The starting design is a nanobody modelled against a helix-turn-helix transcriptional regulator from an uncultured Acetatifactor species. Every structure and binding verdict here comes from computation, with no experiment behind it.

Target: MLRRQIMNNPQFTWTVAKMAEQLHVSPGHLQLLYKQQFGLSCMDDVIACRIRKAKDLLLYTDHGISEIAEQYGYLYIEHFCRQFRKNTGMTPSQFRNTNSP

Starting design: DVQLVESGGGLVQAGGSLGLSCAASGTTIRRADMGWYRQAPGKQREMVATSNGGGFTMYADSAKGRFTISRDNAKNTVYLQMNSLKPEDTAVYYCNYLLALRDGDTLDYWGQGTQVTVSS

Computed backbone of the complex, before any changes:
Amino acid sequence: MLRRQIMNNPQFTWTVAKMAEQLHVSPGHLQLLYKQQFGLSCMDDVIACRIRKAKDLLLYTDHGISEIAEQYGYLYIEHFCRQFRKNTGMTPSQFRNTNSP
Amino acid sequence: DVQLVESGGGLVQAGGSLGLSCAASGTTIRRADMGWYRQAPGKQREMVATSNGGGFTMYADSAKGRFTISRDNAKNTVYLQMNSLKPEDTAVYYCNYLLALRDGDTLDYWGQGTQVTVSS
Repeated sequence: MLRRQIMNNPQFTWTVAKMAEQLHVSPGHLQLLYKQQFGLSCMDDVIACRIRKAKDLLLYTDHGISEIAEQYGYLYIEHFCRQFRKNTGMTPSQFRNTNSP
Repeated sequence: DVQLVESGGGLVQAGGSLGLSCAASGTTIRRADMGWYRQAPGKQREMVATSNGGGFTMYADSAKGRFTISRDNAKNTVYLQMNSLKPEDTAVYYCNYLLALRDGDTLDYWGQGTQVTVSS
């Protein structure tokens, strides 16, 4: 249930505290249970979902890089670009130029 | 000195409608995730609806189709329109403000709540 909400709504501000409150457990307990069940931390899962959605915008729209970053909660384009490169091996611009249909 | 003040609660018959307001002061809601949460007696607080600054909304399954969150950035106010109310909607309804900051911190503020009671 929580994971489904995250996957459908990665553009919201997700914090360990908010996720823990929704499941009625401590933040530390949430991180342990989440990693045991899904194999990655809850915040890494949020980041992965944001990157997946950003890829779609990069490939199938002409939205600017900073516009995409802001839509998924990245107030600073440098943070978006860093996370995107960490997760895909290239910058958002490189991804768009290489992979657009 | 951020304050969130809920209003609009009260007693309503099942099947009726009620509109809640949350007026914010000391900050702007424009970029914040604004949310409505509720806590029924003997139960834990749960999310009802959330609106982000980019025009997206998210609803709990129990609220979908009956409740609508909206915001008016000019009035610095967020609303929850509740239709087709049921006795199980009886709870204290809380307004929440959540904003991600540049340094990775967040601002997370709550109102004091407004009581909604739905009689059968």

Numbering runs sequentially along each chain, with no antibody scheme. The binder's CDR1 and CDR2 gather around the target loop holding Phe12 and Thr13. CDR3 reaches target Lys18 and Tyr76, while framework Gln44, Arg45 and Asp61 meet target His24, Glu21 and Arg4. Each mutant is made from, and compared with, the best binder so far, called the working design.

Asp33 in CDR1 touches target Phe12 and Thr13, hydrogen bonding to the latter's backbone, while Gly54 in CDR2 has no lasting contact. What does D33Q+G54R do to complex formation?

Prediction: Complex formation is favoured, and both changes are carried forward. Gln33 keeps the old contacts, and Arg54 reaches target Glu70 and hydrogen bonds to the Gln11 backbone. Added reach or a less negative surface may help, but neither change can be credited alone.

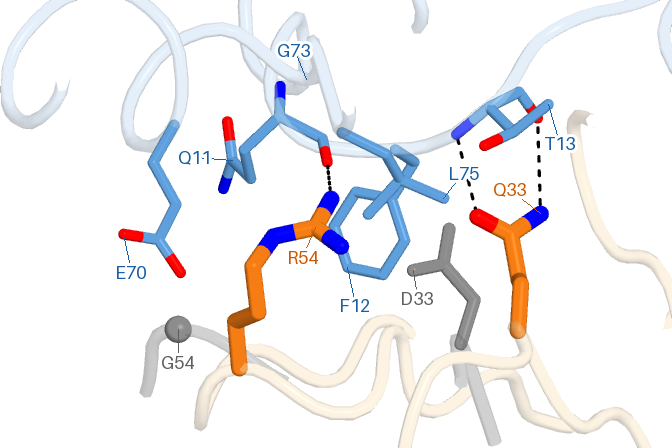
D33Q+G54R near target Gln11, Phe12, Thr13 and Glu70, with old side chains gray, new ones orange and target residues blue. These views use one predicted model apiece and draw its polar contacts as dashes; a bond that most other predictions lack is treated as absent in the text.

Arg31 in CDR1 grazes target Leu75 and Tyr76, and Asn96 in CDR3 hydrogen bonds to target Lys18. Is R31Y+N96L a stronger or weaker binder than the working design?

Prediction: Much weaker, with no reliable placement on the target. Leucine's side chain cannot accept a hydrogen bond from lysine, a plausible cause, though Tyr31 may contribute.

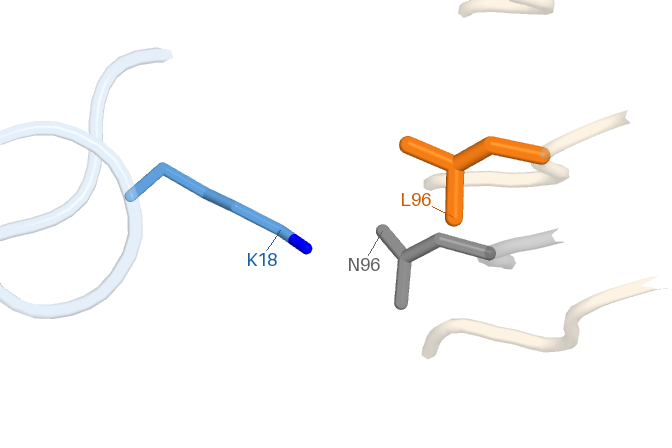
N96L beside target Lys18.

In CDR3, Leu101 brushes target Tyr76 and His79. Arg102 lies against target Tyr76, forms a salt bridge with Glu78 and bonds through its own backbone to His79. Is L101N+R102S likely to strengthen binding?

Prediction: No, it probably weakens it. Asn101 touches target His79, Ser102 shifts to Tyr74 and Gln83, and binder Asp103 pairs with target Arg82. These new contacts apparently fail to make up for the old ones, including the Glu78 bridge.

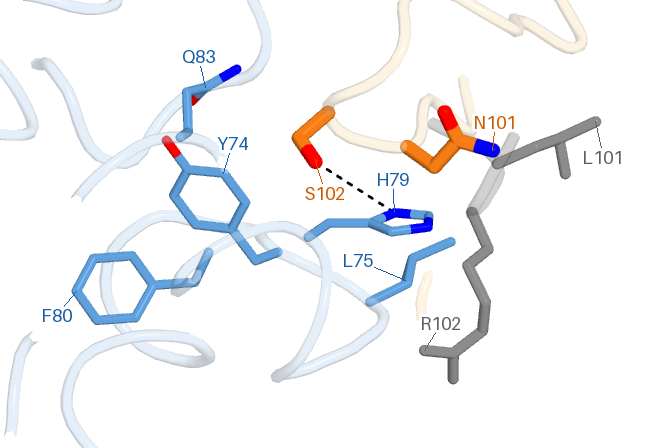
L101N+R102S near target Tyr74, His79 and Gln83, with the old binder laid onto the new pose.

Target Lys18 has a hydrogen bond with binder Asn96 and a salt bridge with Asp108, also in CDR3. Does N96T+D108E impair binding?

Prediction: Yes, binding is impaired. Glu108 preserves the bridge, but Thr96 loses touch with the target, and binder Asn52 loses its bond to the target's Gln11 backbone. Threonine may be too short to reach the lysine, although the longer glutamate could share the blame.

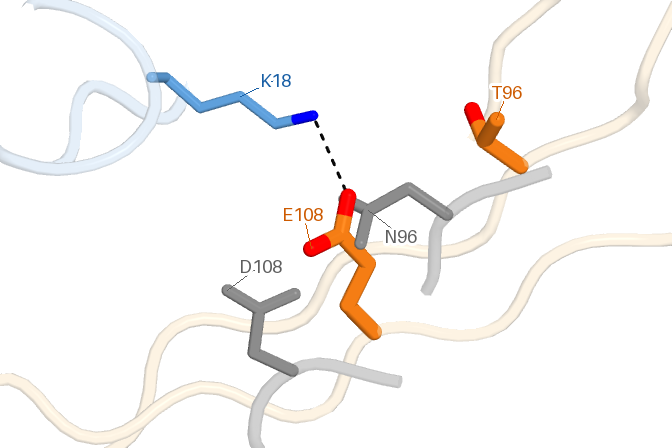
N96T+D108E around target Lys18.

Thr50 in CDR2 rests against target Phe12. Does T50W improve affinity?

Prediction: Yes, affinity improves, and Trp50 joins the working design. It touches target Trp14 as well as Phe12, and binder Gln44 regains a hydrogen bond to target His24. The broad indole ring probably covers this aromatic patch more fully than threonine can.

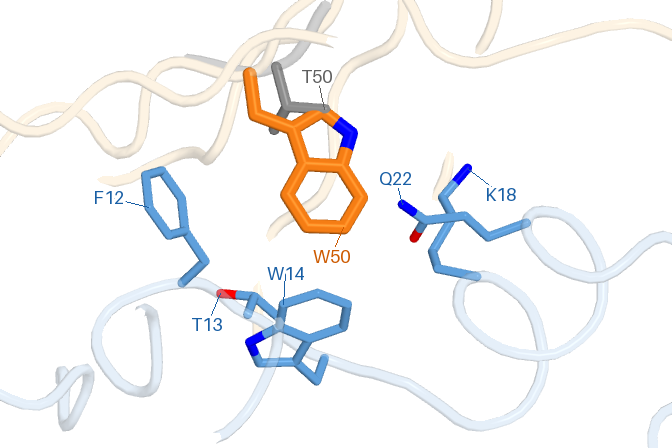
T50W among target Phe12, Thr13, Trp14 and Lys18.

Asn52 in CDR2 touches target Phe12 and hydrogen bonds to the Gln11 backbone. Binder Arg102 holds target Tyr76, Glu78 and His79. Is binding worse or better with N52I+R102S?

Prediction: Far worse, and no dependable complex emerges. Isoleucine lacks the hydrogen-bonding amide and serine lacks the charge, so separate anchors are probably weakened together. Their shares cannot be separated.

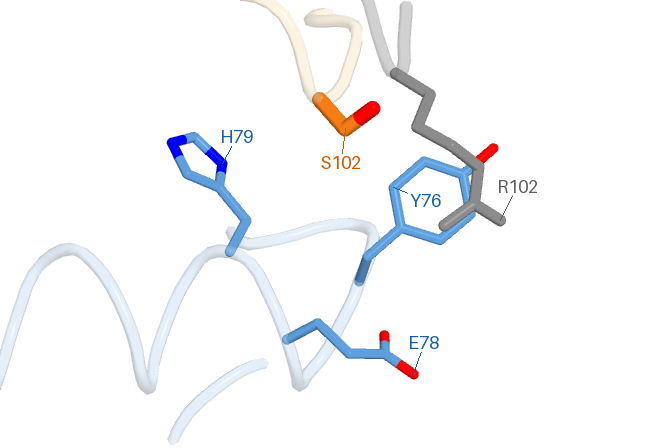
R102S near target Tyr76, Glu78 and His79.

Binder Asn96 still hydrogen bonds to target Lys18. How does N96L alone affect complex formation?

Prediction: Complex formation is strongly disfavoured, with no credible pose. This change is therefore damaging without R31Y. Leucine is close to asparagine in size, which suggests that the lysine's charged tip needs a polar partner here.

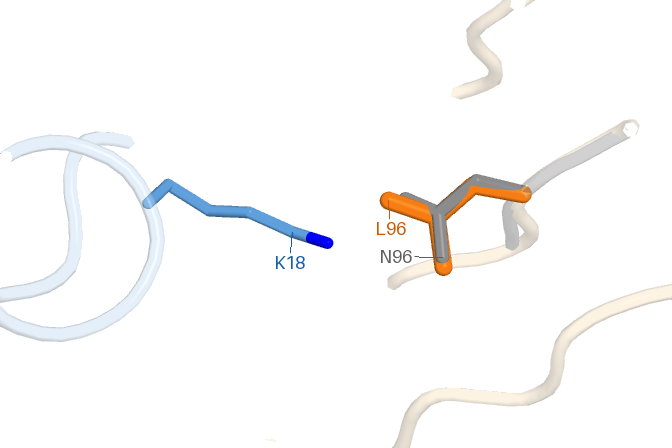
N96L near target Lys18, with the mutant laid onto the earlier design's pose.

Thr57 in CDR2 only skims target Phe12. Does T57V make a stronger or weaker binder?

Prediction: Neither, about on par, so Thr57 stays. The similarly shaped valine skims Phe12 too, suggesting that the hydroxyl matters little. Binder Arg31 loses a hydrogen bond to the target's Leu75 backbone at no evident cost.

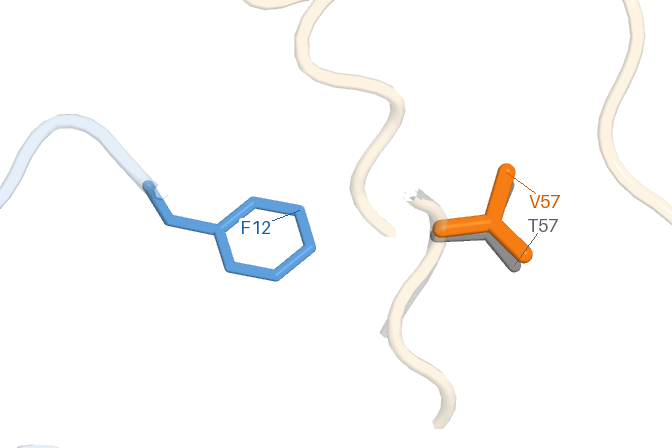
T57V beside target Phe12.

Asp103 in CDR3 has no persistent contact with the target. Is D103G likely to strengthen binding?

Prediction: No, it is probably neutral, and the working design keeps Asp103. Glycine makes no contact either, so this side chain seems to lie outside the interface.

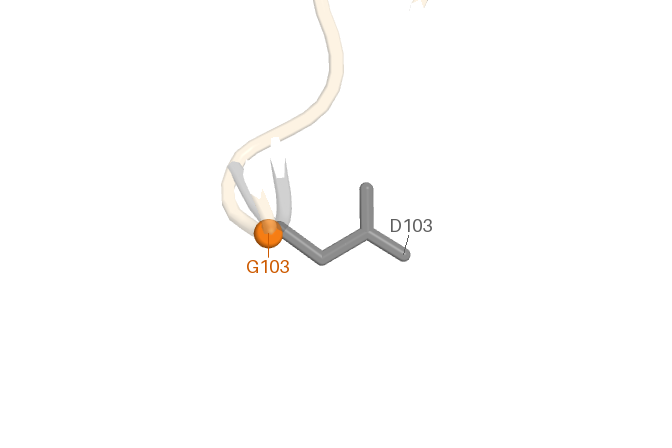
D103G, with no target residue close enough to draw.

Binder Arg102 leans on target Tyr76, pairs with Glu78 and uses its own backbone to hydrogen bond to Tyr76 and His79. Does R102K impair binding?

Prediction: Yes, it does. Lysine keeps the salt bridge and still touches Tyr76, but the backbone bonds disappear. Charge alone seems insufficient, and arginine's longer side chain with its flat tip may seat the loop better.

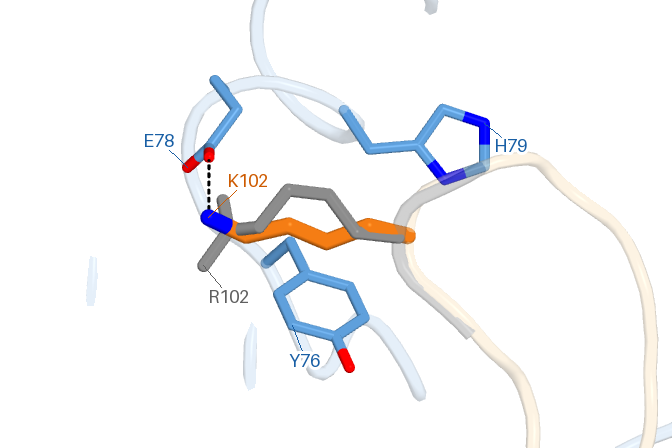
R102K near target Tyr76, Glu78 and His79.

Binder Asp108 forms a salt bridge with target Lys18. Does affinity improve with D108M?

Prediction: No, affinity drops sharply, and the binder has no trustworthy placement. Methionine offers the lysine no countercharge. Glutamate kept the bridge in an earlier, less damaging mutant, so an acid appears important here.

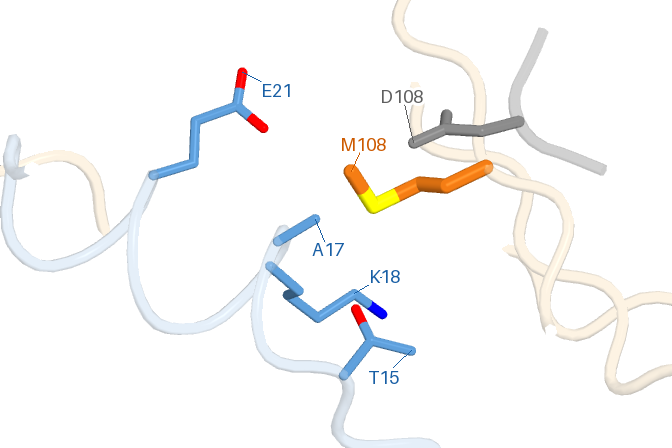
D108M near target Thr15, Ala17, Lys18 and Glu21.

Binder Gln33 touches target Phe12 and Thr13 and bonds to the latter's backbone. Is binding worse or better with Q33E?

Prediction: Worse. Glu33 keeps those contacts and adds a hydrogen bond to Thr13, and binder Tyr37 gains one to target Lys18, while Arg31 loses its bond to target Leu75. The contacts do not readily explain the result, but partly burying a negative charge beside Phe12 may be costly.

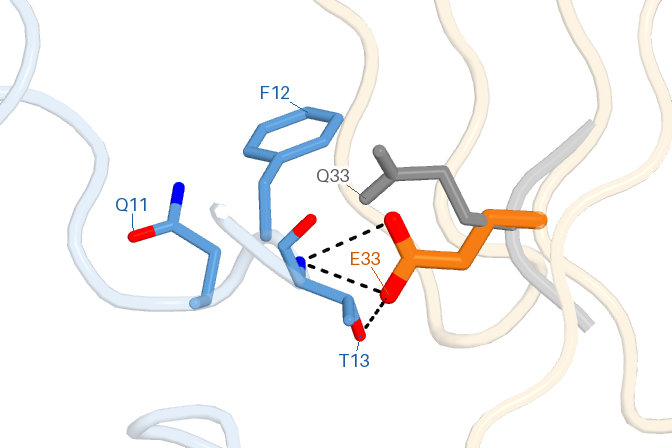
Q33E beside target Gln11, Phe12 and Thr13.

Phe56 in CDR2 sits against target Gln11, Phe12 and Gln71. What does F56H do to complex formation?

Prediction: Complex formation is disfavoured. Histidine keeps Gln11 and Phe12 but loses Gln71, and the bond from binder Arg31 to target Leu75 goes too. The smaller ring may leave Gln71 uncovered, with nothing else taking its place.

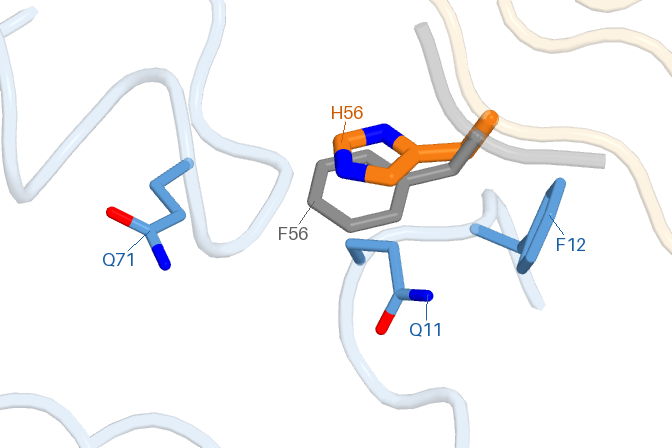
F56H near target Gln11, Phe12 and Gln71.

Binder Thr57 lightly touches target Phe12, and Arg102 engages target Tyr76, Glu78 and His79. Is T57V+R102W a stronger or weaker binder?

Prediction: Weaker. Val57 still just reaches Phe12. Trp102 spreads over target Tyr76, Glu78, His79 and Arg82, but without the salt bridge or backbone bonds, and binder Ala100 loses its backbone bond to Tyr76. Since T57V alone is neutral, tryptophan is the likely cause, its bulk a poor substitute for polar links.

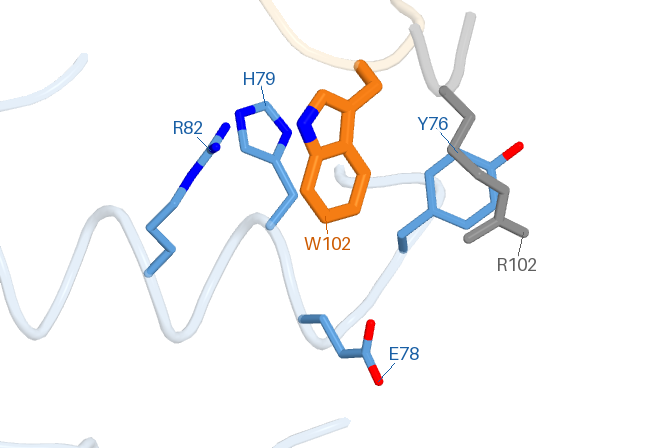
R102W among target Tyr76, Glu78, His79 and Arg82.

Gly53 in CDR2 makes no regular contact, while binder Phe56 touches target Gln11, Phe12 and Gln71. Is G53P+F56N likely to strengthen binding?

Prediction: Yes, likely, and both changes enter the working design. Pro53 stays clear of the target. Asn56 keeps Gln11 and Phe12 and, like histidine, loses Gln71, but this time binder Arg54 takes up that contact. Proline may stiffen the loop in a helpful shape, though neither change is tested alone.

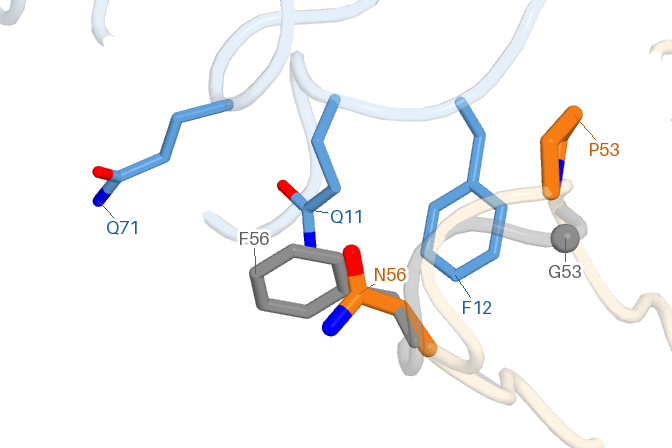
G53P+F56N near target Gln11, Phe12 and Gln71.

Binder Arg31 has only slight contact with target Leu75 and Tyr76, and Arg54 now rests on target Gln71. Does R31L+R54N impair binding?

Prediction: Yes, binding suffers. Leu31 settles against Leu75, while Asn54 trades Gln71 for a hydrogen bond to the target's Glu70 backbone. Losing the Gln71 contact may matter, as may removing positive charge near target Glu67 and Glu70.

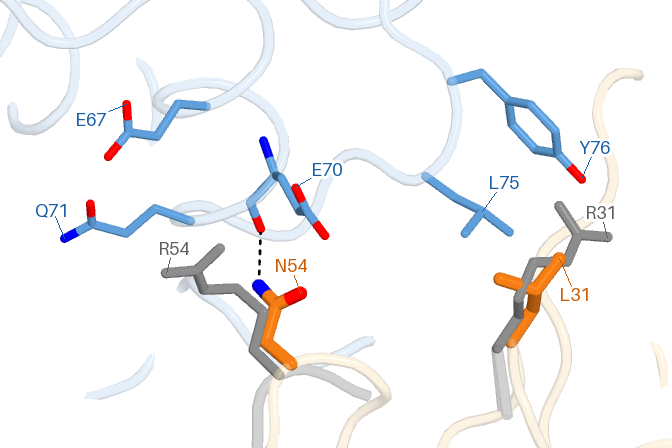
R31L+R54N near target Glu67, Glu70, Gln71 and Leu75.

Binder Trp50 now spans target Phe12, Trp14 and Lys18, and Asn56 touches target Gln11 and Phe12. Does W50T+N56S improve affinity?

Prediction: No, affinity falls steeply. Each smaller residue reaches only Phe12. Giving up the tryptophan probably explains part of this, given its earlier benefit, but serine may add to the loss.

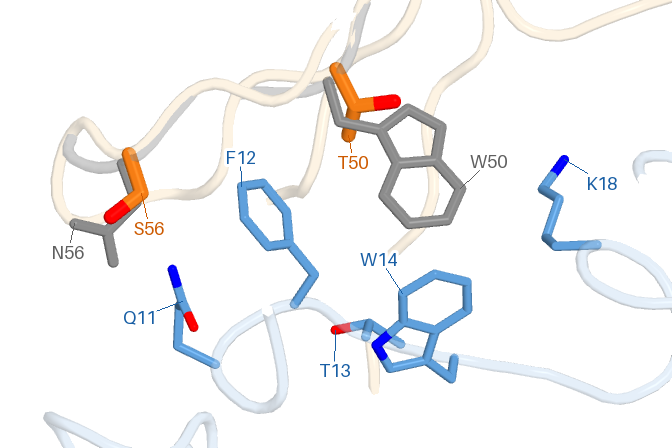
W50T+N56S near target Gln11, Phe12, Trp14 and Lys18.

Leu98 in CDR3 nestles against target Thr13, Thr15 and Lys18. Is binding worse or better with L98E?

Prediction: Much worse. Glu98 gains a salt bridge to Lys18 and still touches Thr13, but loses Thr15. The spot probably suits a nonpolar side chain, and another acid may add little when binder Asp108 already pairs with that lysine.

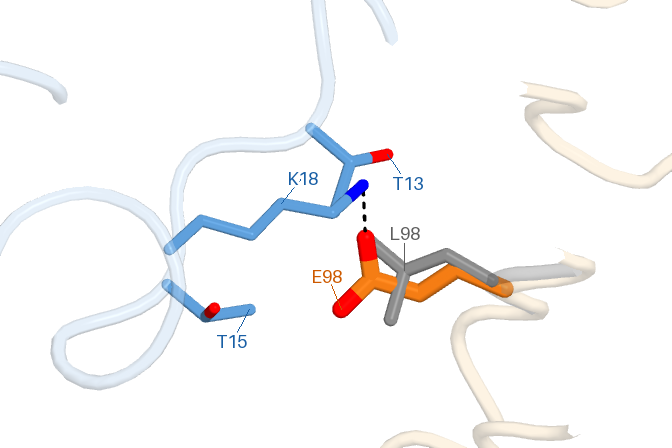
L98E beside target Thr13, Thr15 and Lys18.

The best design overall carries D33Q+T50W+G53P+G54R+F56N. It is predicted to bind far better than the starting design, with a confidently modelled interface.

Final design: DVQLVESGGGLVQAGGSLGLSCAASGTTIRRAQMGWYRQAPGKQREMVAWSNPRGNTMYADSAKGRFTISRDNAKNTVYLQMNSLKPEDTAVYYCNYLLALRDGDTLDYWGQGTQVTVSS

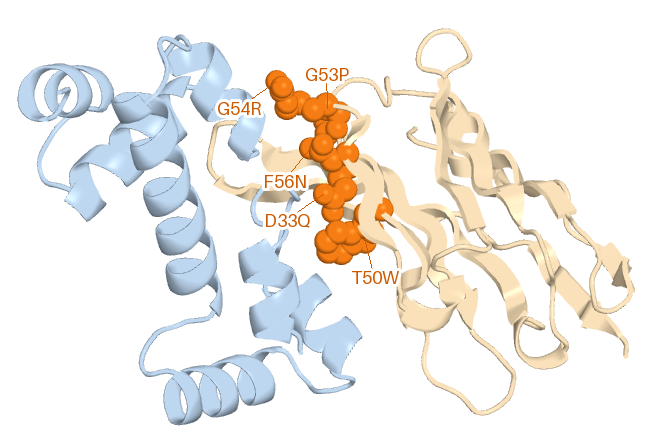
The whole final complex, with the target pale blue, the binder pale orange and side chains that differ from the start as orange spheres.

The predictions favour a binder that covers the target's Phe12 and Trp14 with a large aromatic residue at position 50, flanked by Met58. Neutral amides at binder positions 33 and 52 bond to the backbone of that target loop, with glutamine preferred to glutamate at 33. Pro53, Arg54 and Asn56 are favoured in combination, with the arginine reaching target Gln71.

Around target Lys18, the models call for a hydrogen-bond acceptor with asparagine's reach at binder position 96, an acid at 108 and nonpolar leucine at 98. At target Tyr76, Glu78 and His79, they prefer arginine at binder position 102 to every replacement tried. Framework Gln44 and Arg45 keep their links to target His24 and Glu21, though neither is varied, while binder positions 57 and 103 tolerate the changes tried.

The predictions argue against making the polar partners of target Lys18 greasy, putting glutamate at binder position 33 or 98, or exchanging Arg102 for charge or bulk alone. An extra hydrogen bond or salt bridge does not by itself make a better predicted binder.